Designing a minibinder for a Bacteroides C39 peptidase domain

An arginine stands on a beta strand of our target, a cysteine peptidase family C39 domain-containing protein from Bacteroides, offering both backbone hydrogen bonds and a long, positively charged side chain. Facing it is an 86-residue minibinder. Every structure and outcome here is computed, with no binding measurements involved.

The target sequence: MKSNIFTVFLDNAKLKYTGFSYKYYEEHPYKYSMLGLSMMLNDYGIANKGVRTQTKDEAVKELVPPYIAHINHDFVNVYGKTDEKIFYIWRGVDIKSTYNEFVKVWDGIALIAEPDETPENLIMERIRGKIYGIQGYK

The starting binder: LNKKLFEEAFVLGSDYVEEDGDEYDIYFFLLEDGSPEIDLTINGELFIFNDIDDFLEKVKKKPKVYKVSKRLAKEFEEQVEYYKSQ

Structure prediction before any mutation:
């Protein structure tokens, strides 16, 4: 199945979606920016915010996957963690890294989603209502 | 989320270096007093601007210093316009 950073996020968040979501990201004019990813999450009814930290060692332990992190001029899907390791997907590659390795490459910027405000039913309805990608079309 | 650990931020552009491009990130931050800050990292160098207008003016005036193409500057301007329309 084809995937991108947006559909991988939906998978990691255990949300239902259709093949439309792949095309929606691929055709989005701002797909390569965090603002664009935030707009896509908003269109799907997923509350989110962009954040920065100066204290990466503490922040990486505080953040709850799934979220999107800015690493090496790119975005990755952080999808899990243990007491010792953090798990993320970079360009389709599954990486299981120590926290020390992660904070060396992470610039402290992330897009945080609030999943408890994103019922699966609402996502499907928003996708159907967004056939042409216009939020608030009604 | 712990507000002492995190502050509002966005990345307005990021380009991964493959073989022929400049490596850049441009950051937009809202400081605690509500004022903006634009940070550009390009090819290992950091530049800080007071706002998007300051950024656009300086990158147009000194393209050899900041190495931001006309295309890239236009893309950032379009994103800022979109952000303001929210």
């Amino acid at each position: 199945m084809k995937s991108n950073i947006f559909t991988v996020f939906l998978d990691n968040a255990k949300l239902k979606y259709t093949g439309f979501s792949y095309k929606y990201y691929e055709e989005h004019p701002y797909k390569y920016s965090m603002l664009g990813l935030s707009m896509m999450l908003n269109d799907y009814g997923i509350a989110n915010k962009g954040v920065r930290t100066q204290t990466k060692d503490e922040a990486v332990k505080e953040l709850v996957p799934p979220y999107i992190a800015h690493i090496n001029h790119d975005f990755v899907n952080v999808y899990g963690k243990t007491d010792e390791k953090i798990f993320y997907i970079w360009r389709g590659v599954d990486i299981k890294s120590t926290y020390n390795e992660f904070v060396k490459v992470w610039d402290g910027i992330a897009l945080i989603a609030e999943p408890d405000e994103t019922p699966e039913n609402l996502i499907m309805e928003r996708i159907r209502g967004k056939i042409y990608g216009i939020q608030g079309y009604k | 989320l712990n507000k002492k650990l995190f502050e509002e931020a966005f990345v307005l552009g990021s380009d991964y270096v493959e073989e022929d491009g400049d490596e850049y990130d441009i950051y937009f931050f809202l400081l605690e007093d509500g004022s903006p800050e634009i940070d550009l990292t390009i090819n290992g160098e950091l530049f800080i601007f007071n706002d998007i207008d300051d950024f656009l003016e300086k990158v147009k005036k000194k393209p050899k210093v900041y190495k931001v193409s006309k295309r890239l500057a236009k893309e950032f301007e379009e994103q800022v316009e979109y952000y303001k329309s929210q």

That arginine is the target's Arg52. The binder's opening loop runs alongside it, with Leu5 and Phe6 reaching toward a neighboring target helix. The binder's first two strands meet target His70, His73 and Ile109, and its second helix lies near target Tyr30 and Met39. Each mutant alters the binder and is compared with the current lead, initially this starting design.

We begin with p.Glu18Arg + p.Gln86Asn, for which predicted binding holds about steady. Arg18, on the binder's first strand, only grazes target Tyr32, and the terminal residue finds no lasting partner before or after. Both positions seem peripheral, and neither mutation is kept.

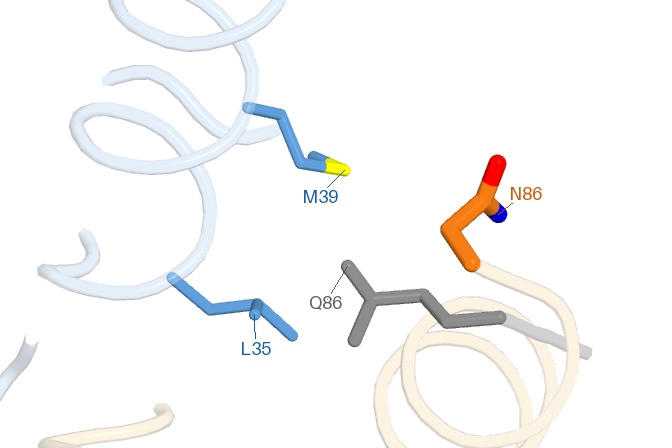
The p.Gln86Asn site with target Leu35 and Met39, showing the old side chain in gray, the new one in orange and target residues in blue. Here and below, any dashes link polar atoms that lie close in one sampled model; the text follows the consensus of the predictions, so the two can differ.

The binder bearing p.Asp25Ser + p.Gln79Phe is predicted to engage the target far more tightly. On the second strand, Ser25 gives up the aspartate's hydrogen bonds to target His70 and His73. On the second helix, Phe79 trades a hydrogen bond to target Ser33 for contact with Leu35 and Gly36, while binder Glu8 gains a salt bridge to target Lys49. Added hydrophobic contact could help, as could removing a charge that is costly to bury. The pair becomes the current lead.

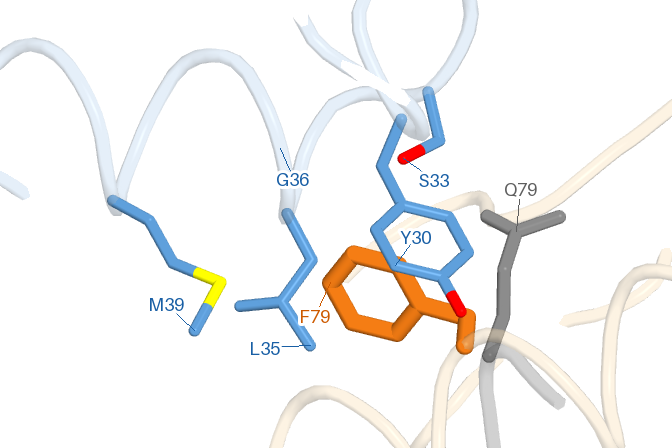
The p.Gln79Phe site with target Tyr30, Ser33, Leu35, Gly36 and Met39.

Applied to the current lead, p.Glu7Gly + p.Glu78Arg strongly disfavors modeled binding. Gly7 preserves the loop's backbone hydrogen bonding to target Arg52 but loses the salt bridge and side-chain contact. That loss, or glycine's flexibility, may outweigh the hydrogen bond that Arg78 makes from the binder's helix to the backbone of target Pro29.

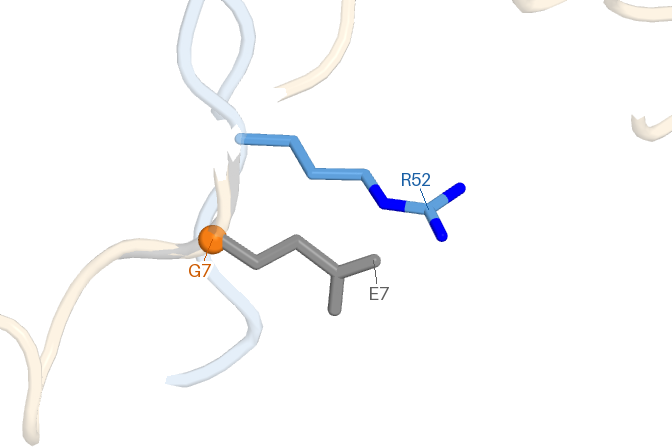
The p.Glu7Gly site with target Arg52.

The computed verdict on p.Phe6Tyr + p.Leu12Thr is improved binding. Tyr6 still nestles among target Val51, Thr53, Ala59 and Leu63, and adds a hydrogen bond to the Ala59 backbone. Thr12, on the first strand, abandons the leucine's contact with target Leu35, and binder Phe10 shifts toward target Lys49 and Leu111. Either the new bond or that rearrangement might help. Both mutations join the current lead.

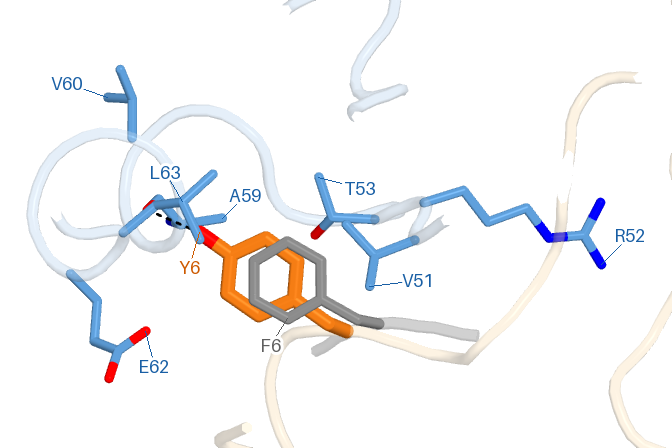
The p.Phe6Tyr site with target residues including Val51, Thr53, Ala59 and Leu63.

The modeled complex suggests that p.Asn2Ser + p.Ala9Asn greatly loosens binding. Ser2, near the binder's tip, retains little of the contact with target Glu62. Asn9 keeps a backbone hydrogen bond to target Gly50 but loses the one to Val51, along with alanine's contact with Arg52. A larger, polar side chain may sit poorly where the backbones meet.

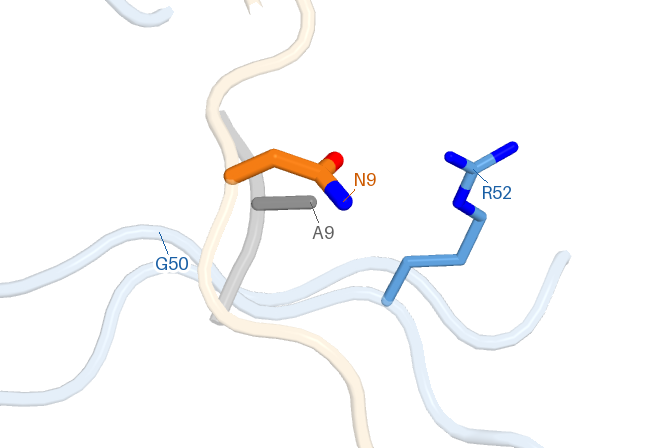
The p.Ala9Asn site with target Gly50 and Arg52.

With p.Tyr6Arg + p.Phe79Ala, predicted binding worsens sharply. Of the target residues that surrounded the ring, Arg6 holds only Thr53, while Ala79 loses target Met34 and merely brushes Leu35. A charged, flexible chain is probably a poor filling for the largely hydrophobic hollow around position 6, though both rings disappear together here.

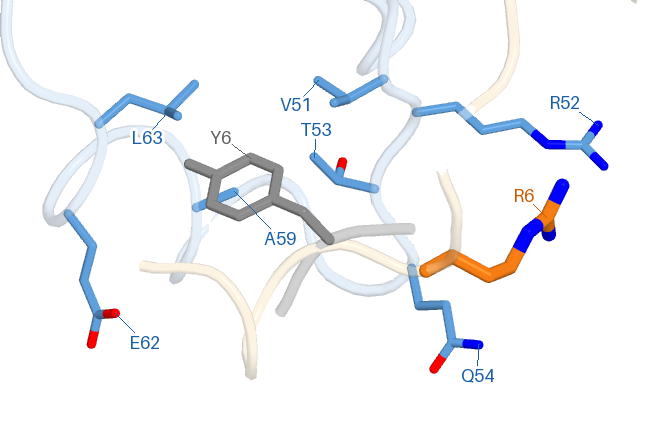
The p.Tyr6Arg site with target residues including Val51, Thr53, Ala59 and Leu63.

A binder carrying p.Leu5Phe + p.Leu31Ile is expected to hold the target much less tightly. Leu5 lies against Glu58, Ala59 and Glu62 on the target helix. Phe5 keeps only Glu58 of these, despite adding a backbone hydrogen bond to target Gln54, so its shape may fit less well. On the second strand, Ile31 loses an already faint contact with target Arg52.

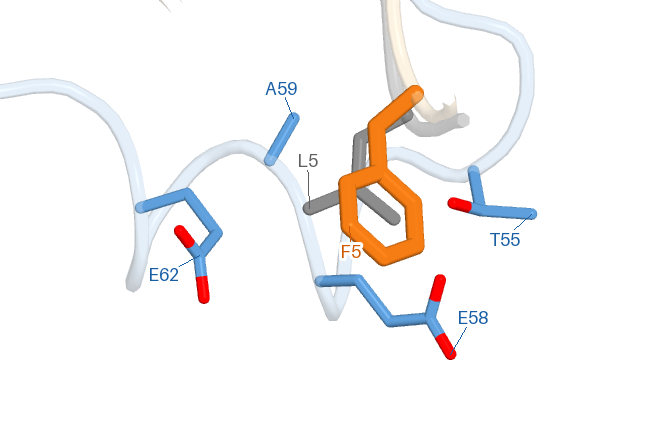
The p.Leu5Phe site with target Thr55, Glu58, Ala59 and Glu62.

Introducing p.Glu7Arg + p.Glu8Tyr heavily disfavors computed binding. These loop glutamates pair with target Arg52 and Lys49, respectively, and both salt bridges vanish. Arg7 keeps its backbone bonding but leans on target Gln54, while Tyr8 only skims the target strand. This positive stretch of the target appears to prefer acidic partners.

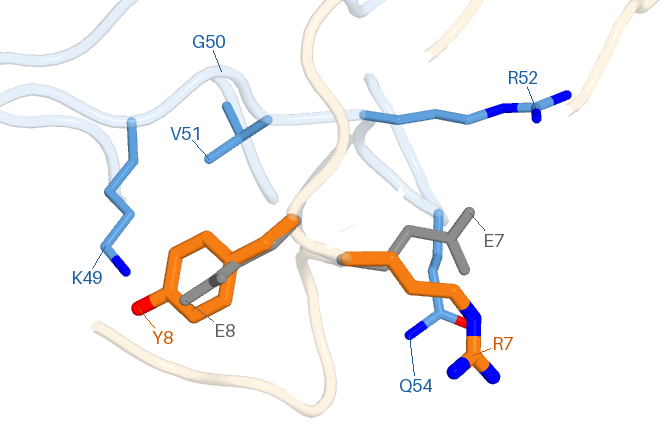
The p.Glu7Arg + p.Glu8Tyr sites with target Lys49, Gly50, Val51, Arg52 and Gln54.

For p.Leu31Ser + p.Tyr82Phe, the predicted verdict is greatly reduced binding. Without its hydroxyl, helix residue 82 cannot hydrogen bond to target Asn42, and it exchanges contact with Leu35 for Tyr30 while staying on Met39. Ser31 no longer reaches target Arg52. Replacing a strand leucine with serine might also unsettle the binder's own fold.

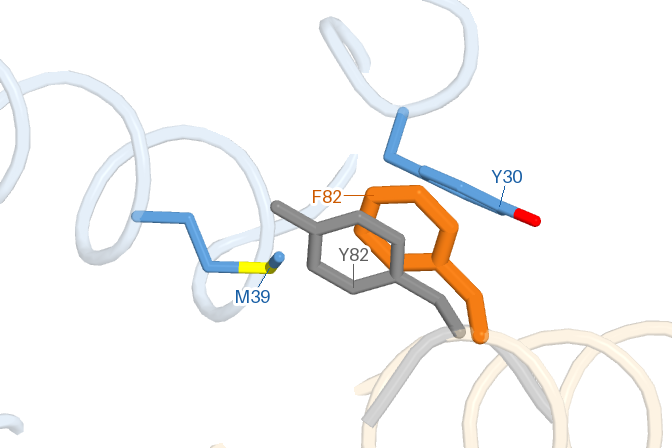
The p.Tyr82Phe site with target Tyr30 and Met39, with the old binder laid onto the new pose.

In the model, p.Ala9Val + p.Phe79His loosens binding considerably. Val9 still touches target Arg52 but, like asparagine, loses the backbone hydrogen bond to Val51. His79 leaves target Met34, meets Tyr30 and hydrogen bonds to Ser33. Binder Leu5 and Tyr6 also lose contacts, suggesting a disturbance along the loop.

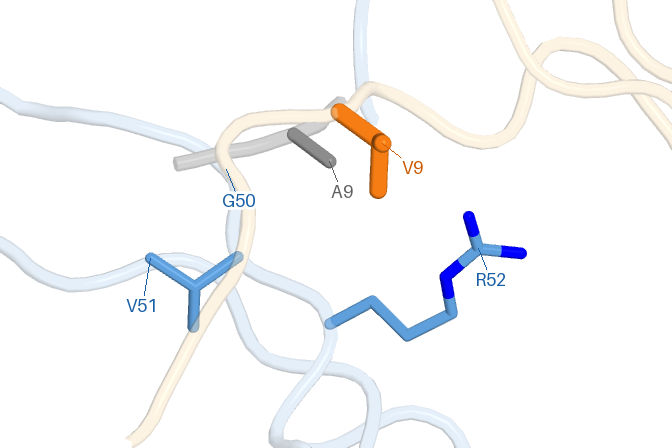
The p.Ala9Val site with target Gly50, Val51 and Arg52.

Next comes p.Phe29Tyr + p.Glu81Lys, and predicted binding worsens. Tyr29, on the second strand, rests against target Arg52 and Ile109 just as phenylalanine does. Helix position 81 has no stable target partner with either charge. The contacts leave this decline unexplained.

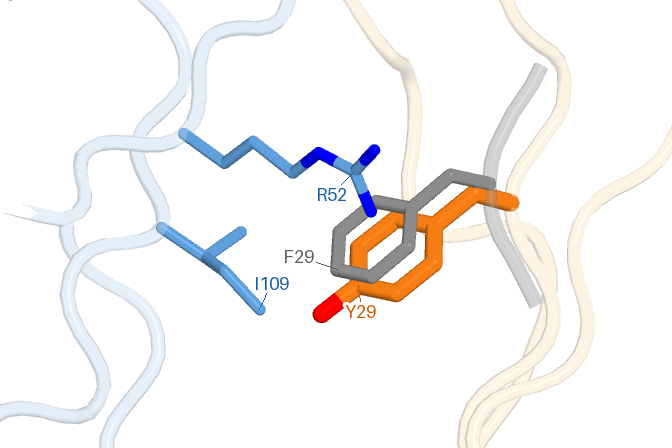
The p.Phe29Tyr site with target Arg52 and Ile109.

The mutant with p.Leu5Glu + p.Tyr27Thr is modeled to bind far less tightly. Glu5 surrenders leucine's fit against the target helix and brings negative charge close to target Glu62. On the second strand, Thr27 loses tyrosine's hydrogen bond to target Asp107 and its contacts with His70 and Ile109, only grazing His73. Charge repulsion and lost aromatic surface are both plausible costs.

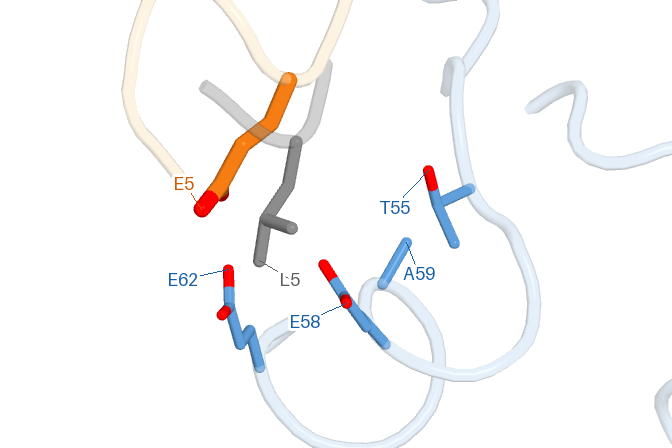
The p.Leu5Glu site with target Thr55, Glu58, Ala59 and Glu62.

Adding p.Val11Ile + p.Tyr82Glu strongly disfavors predicted binding. On the first strand, Ile11 touches the same target residues as valine: Met34, His70 and Ile109. Glu82 loses the hydrogen bond to target Asn42 and puts a charge beside hydrophobic Leu35 and Met39. That looks unfavorable, although isoleucine's extra bulk could contribute, since binder Ser14 also loses its hydrogen bond to target His70.

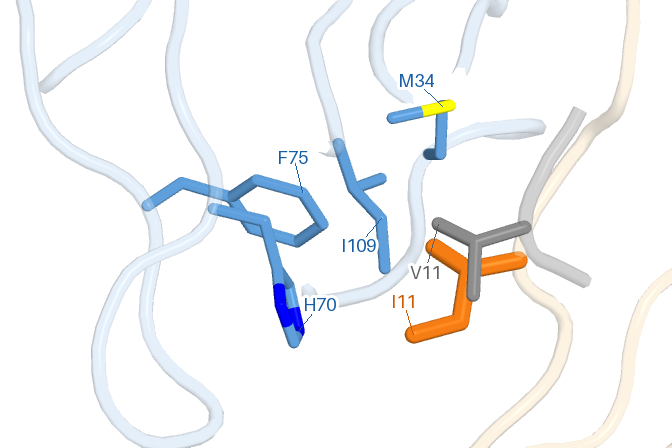
The p.Val11Ile site with target Met34, His70, Phe75 and Ile109.

The modeled verdict on p.Tyr6Phe + p.Phe79Gln is improved binding, and this becomes the current lead. Phe6 loses the hydrogen bond to target Ala59 but adds contact with Glu62, while Gln79 returns to target Tyr30 and Ser33. Binder Phe10 moves back against target Leu35 and Ser38, and binder Asp39 forms a salt bridge with target Arg52.

Both mutations restore starting residues, so the earlier gains need neither Tyr6 nor Phe79. What remains is p.Leu12Thr + p.Asp25Ser, which reduce direct contact and may instead let neighboring residues settle better.

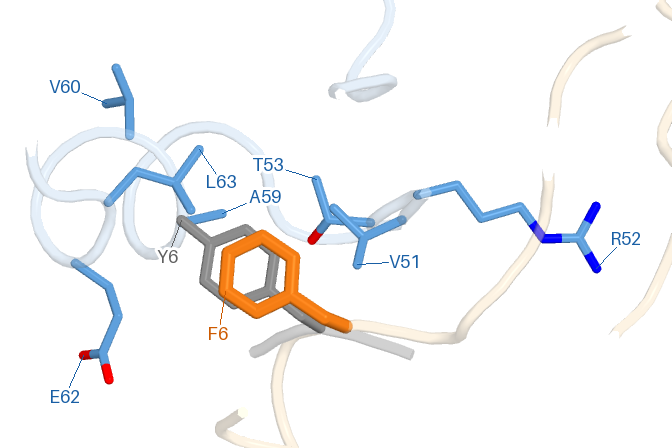
The p.Tyr6Phe site with target residues including Val51, Thr53, Ala59, Glu62 and Leu63.

The computed complex suggests that p.Glu7Thr + p.Ala9Gly loosens binding. Neither new side chain contacts target Arg52, and the salt bridge from position 7 is gone. Gly9 also loses the backbone hydrogen bond to target Val51, so smallness alone seems insufficient there. Alanine's methyl group may help hold the loop in shape.

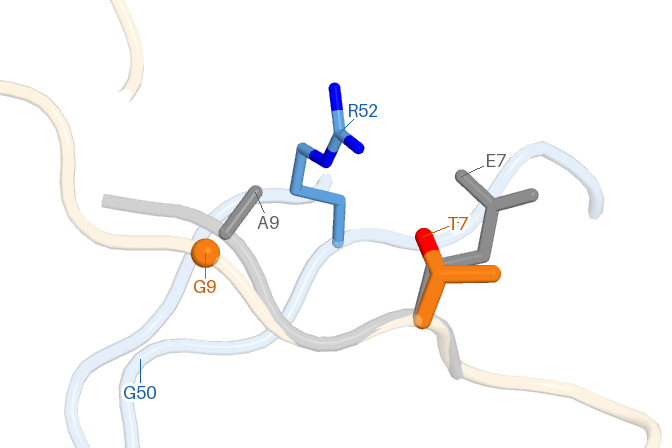
The p.Glu7Thr + p.Ala9Gly sites with target Gly50 and Arg52.

Under p.Glu8Arg + p.Ala9Phe, predicted binding falls steeply. Arg8 replaces the salt bridge to target Lys49 with a likely repulsion. Phe9 reaches target Val51 and Ile109, yet the backbone hydrogen bond to Val51 is lost again, and binder Phe29 parts from target Arg52. The new ring may crowd its neighbors.

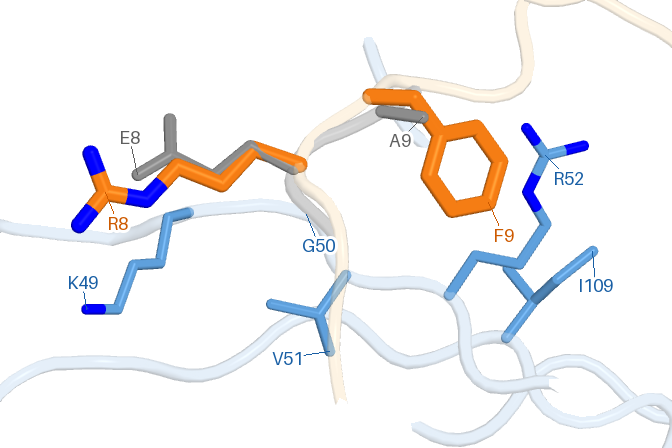
The p.Glu8Arg + p.Ala9Phe sites with target Lys49, Gly50, Val51, Arg52 and Ile109.

The binder bearing p.Phe10Leu + p.Asp15Phe is predicted to engage the target about as tightly as the current lead, which stays unchanged. On the first strand, Leu10 preserves the contacts with target Met34, Leu35, Ser38 and Gly50, suggesting that hydrophobic bulk can serve without a ring. Phe15 turns a glancing contact with target His73 into a hydrogen bond through its backbone, with no evident net benefit.

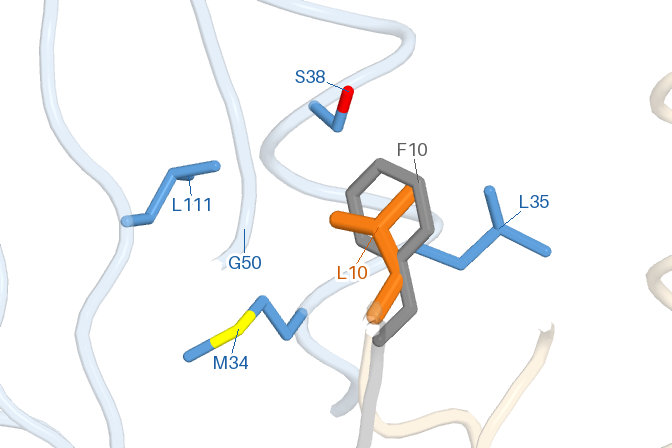
The p.Phe10Leu site with target Met34, Leu35, Ser38, Gly50 and Leu111.

Applied to the current lead, p.Leu5Thr + p.Glu8Tyr markedly disfavors modeled binding. Thr5 stays against the target helix and even hydrogen bonds to Glu62, though it offers less hydrophobic surface. Tyr8 touches target Lys49 but cannot form a salt bridge, and binder Ala9 loses contact with target Arg52. Apparently the new hydrogen bond does not cover these losses.

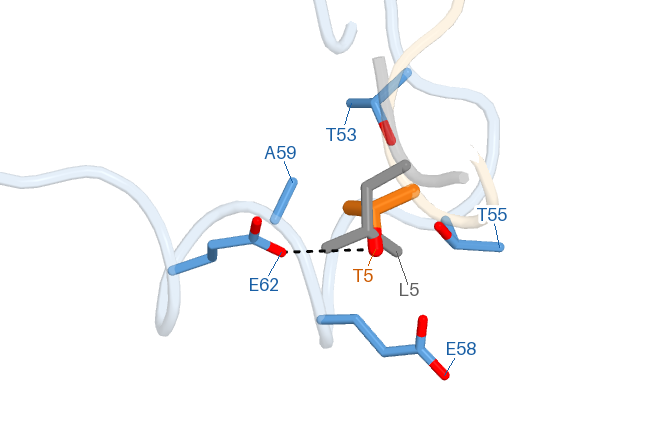
The p.Leu5Thr site with target Thr53, Thr55, Glu58, Ala59 and Glu62.

The best design overall is the starting binder with p.Leu12Thr + p.Asp25Ser. It is predicted to bind far better than the start, with a confidently modeled interface, though neither mutation is tested alone.

Its sequence: LNKKLFEEAFVTGSDYVEEDGDEYSIYFFLLEDGSPEIDLTINGELFIFNDIDDFLEKVKKKPKVYKVSKRLAKEFEEQVEYYKSQ

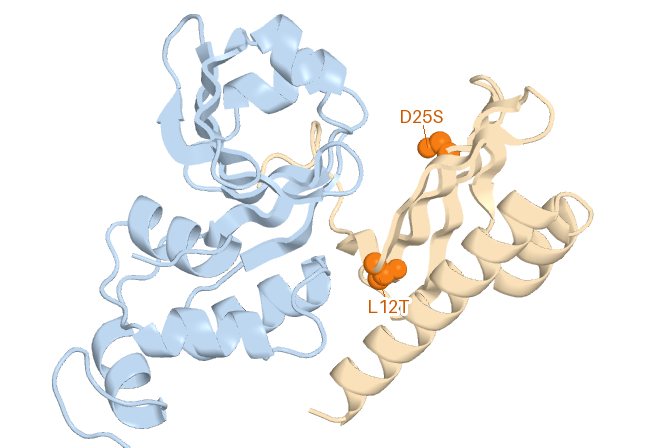
The whole final complex, with the target in pale blue, the binder in pale orange and side chains that differ from the start as orange spheres.

Because the mutations come in pairs, preferences at individual positions remain inferences. The predictions favor a binder loop that pairs its backbone with target Gly50 through Thr53. They favor leucine at binder position 5 against the target helix, an aromatic ring at 6 in the adjoining hollow, glutamates at 7 and 8 facing target Arg52 and Lys49, and alanine at 9. Binder Glu37 and Asp39 supply further negative charge around that arginine.

Beyond the loop, the models favor phenylalanine or leucine at binder position 10, valine at 11, and Tyr27 and Phe29 against target Ile109, with the tyrosine hydrogen bonding to target Asp107. Small polar residues suit binder positions 12 and 25 in combination. On the binder's helix, tyrosine is preferred at 82 beside target Met39, while 79 accommodates glutamine or phenylalanine.

The predictions argue against removing or reversing the binder's charges at 7 and 8, placing charges at 5, 6 or 82, and making position 9 either larger or smaller. Above all, they disfavor adding a contact at the expense of the loop's backbone pairing and salt bridges with the target.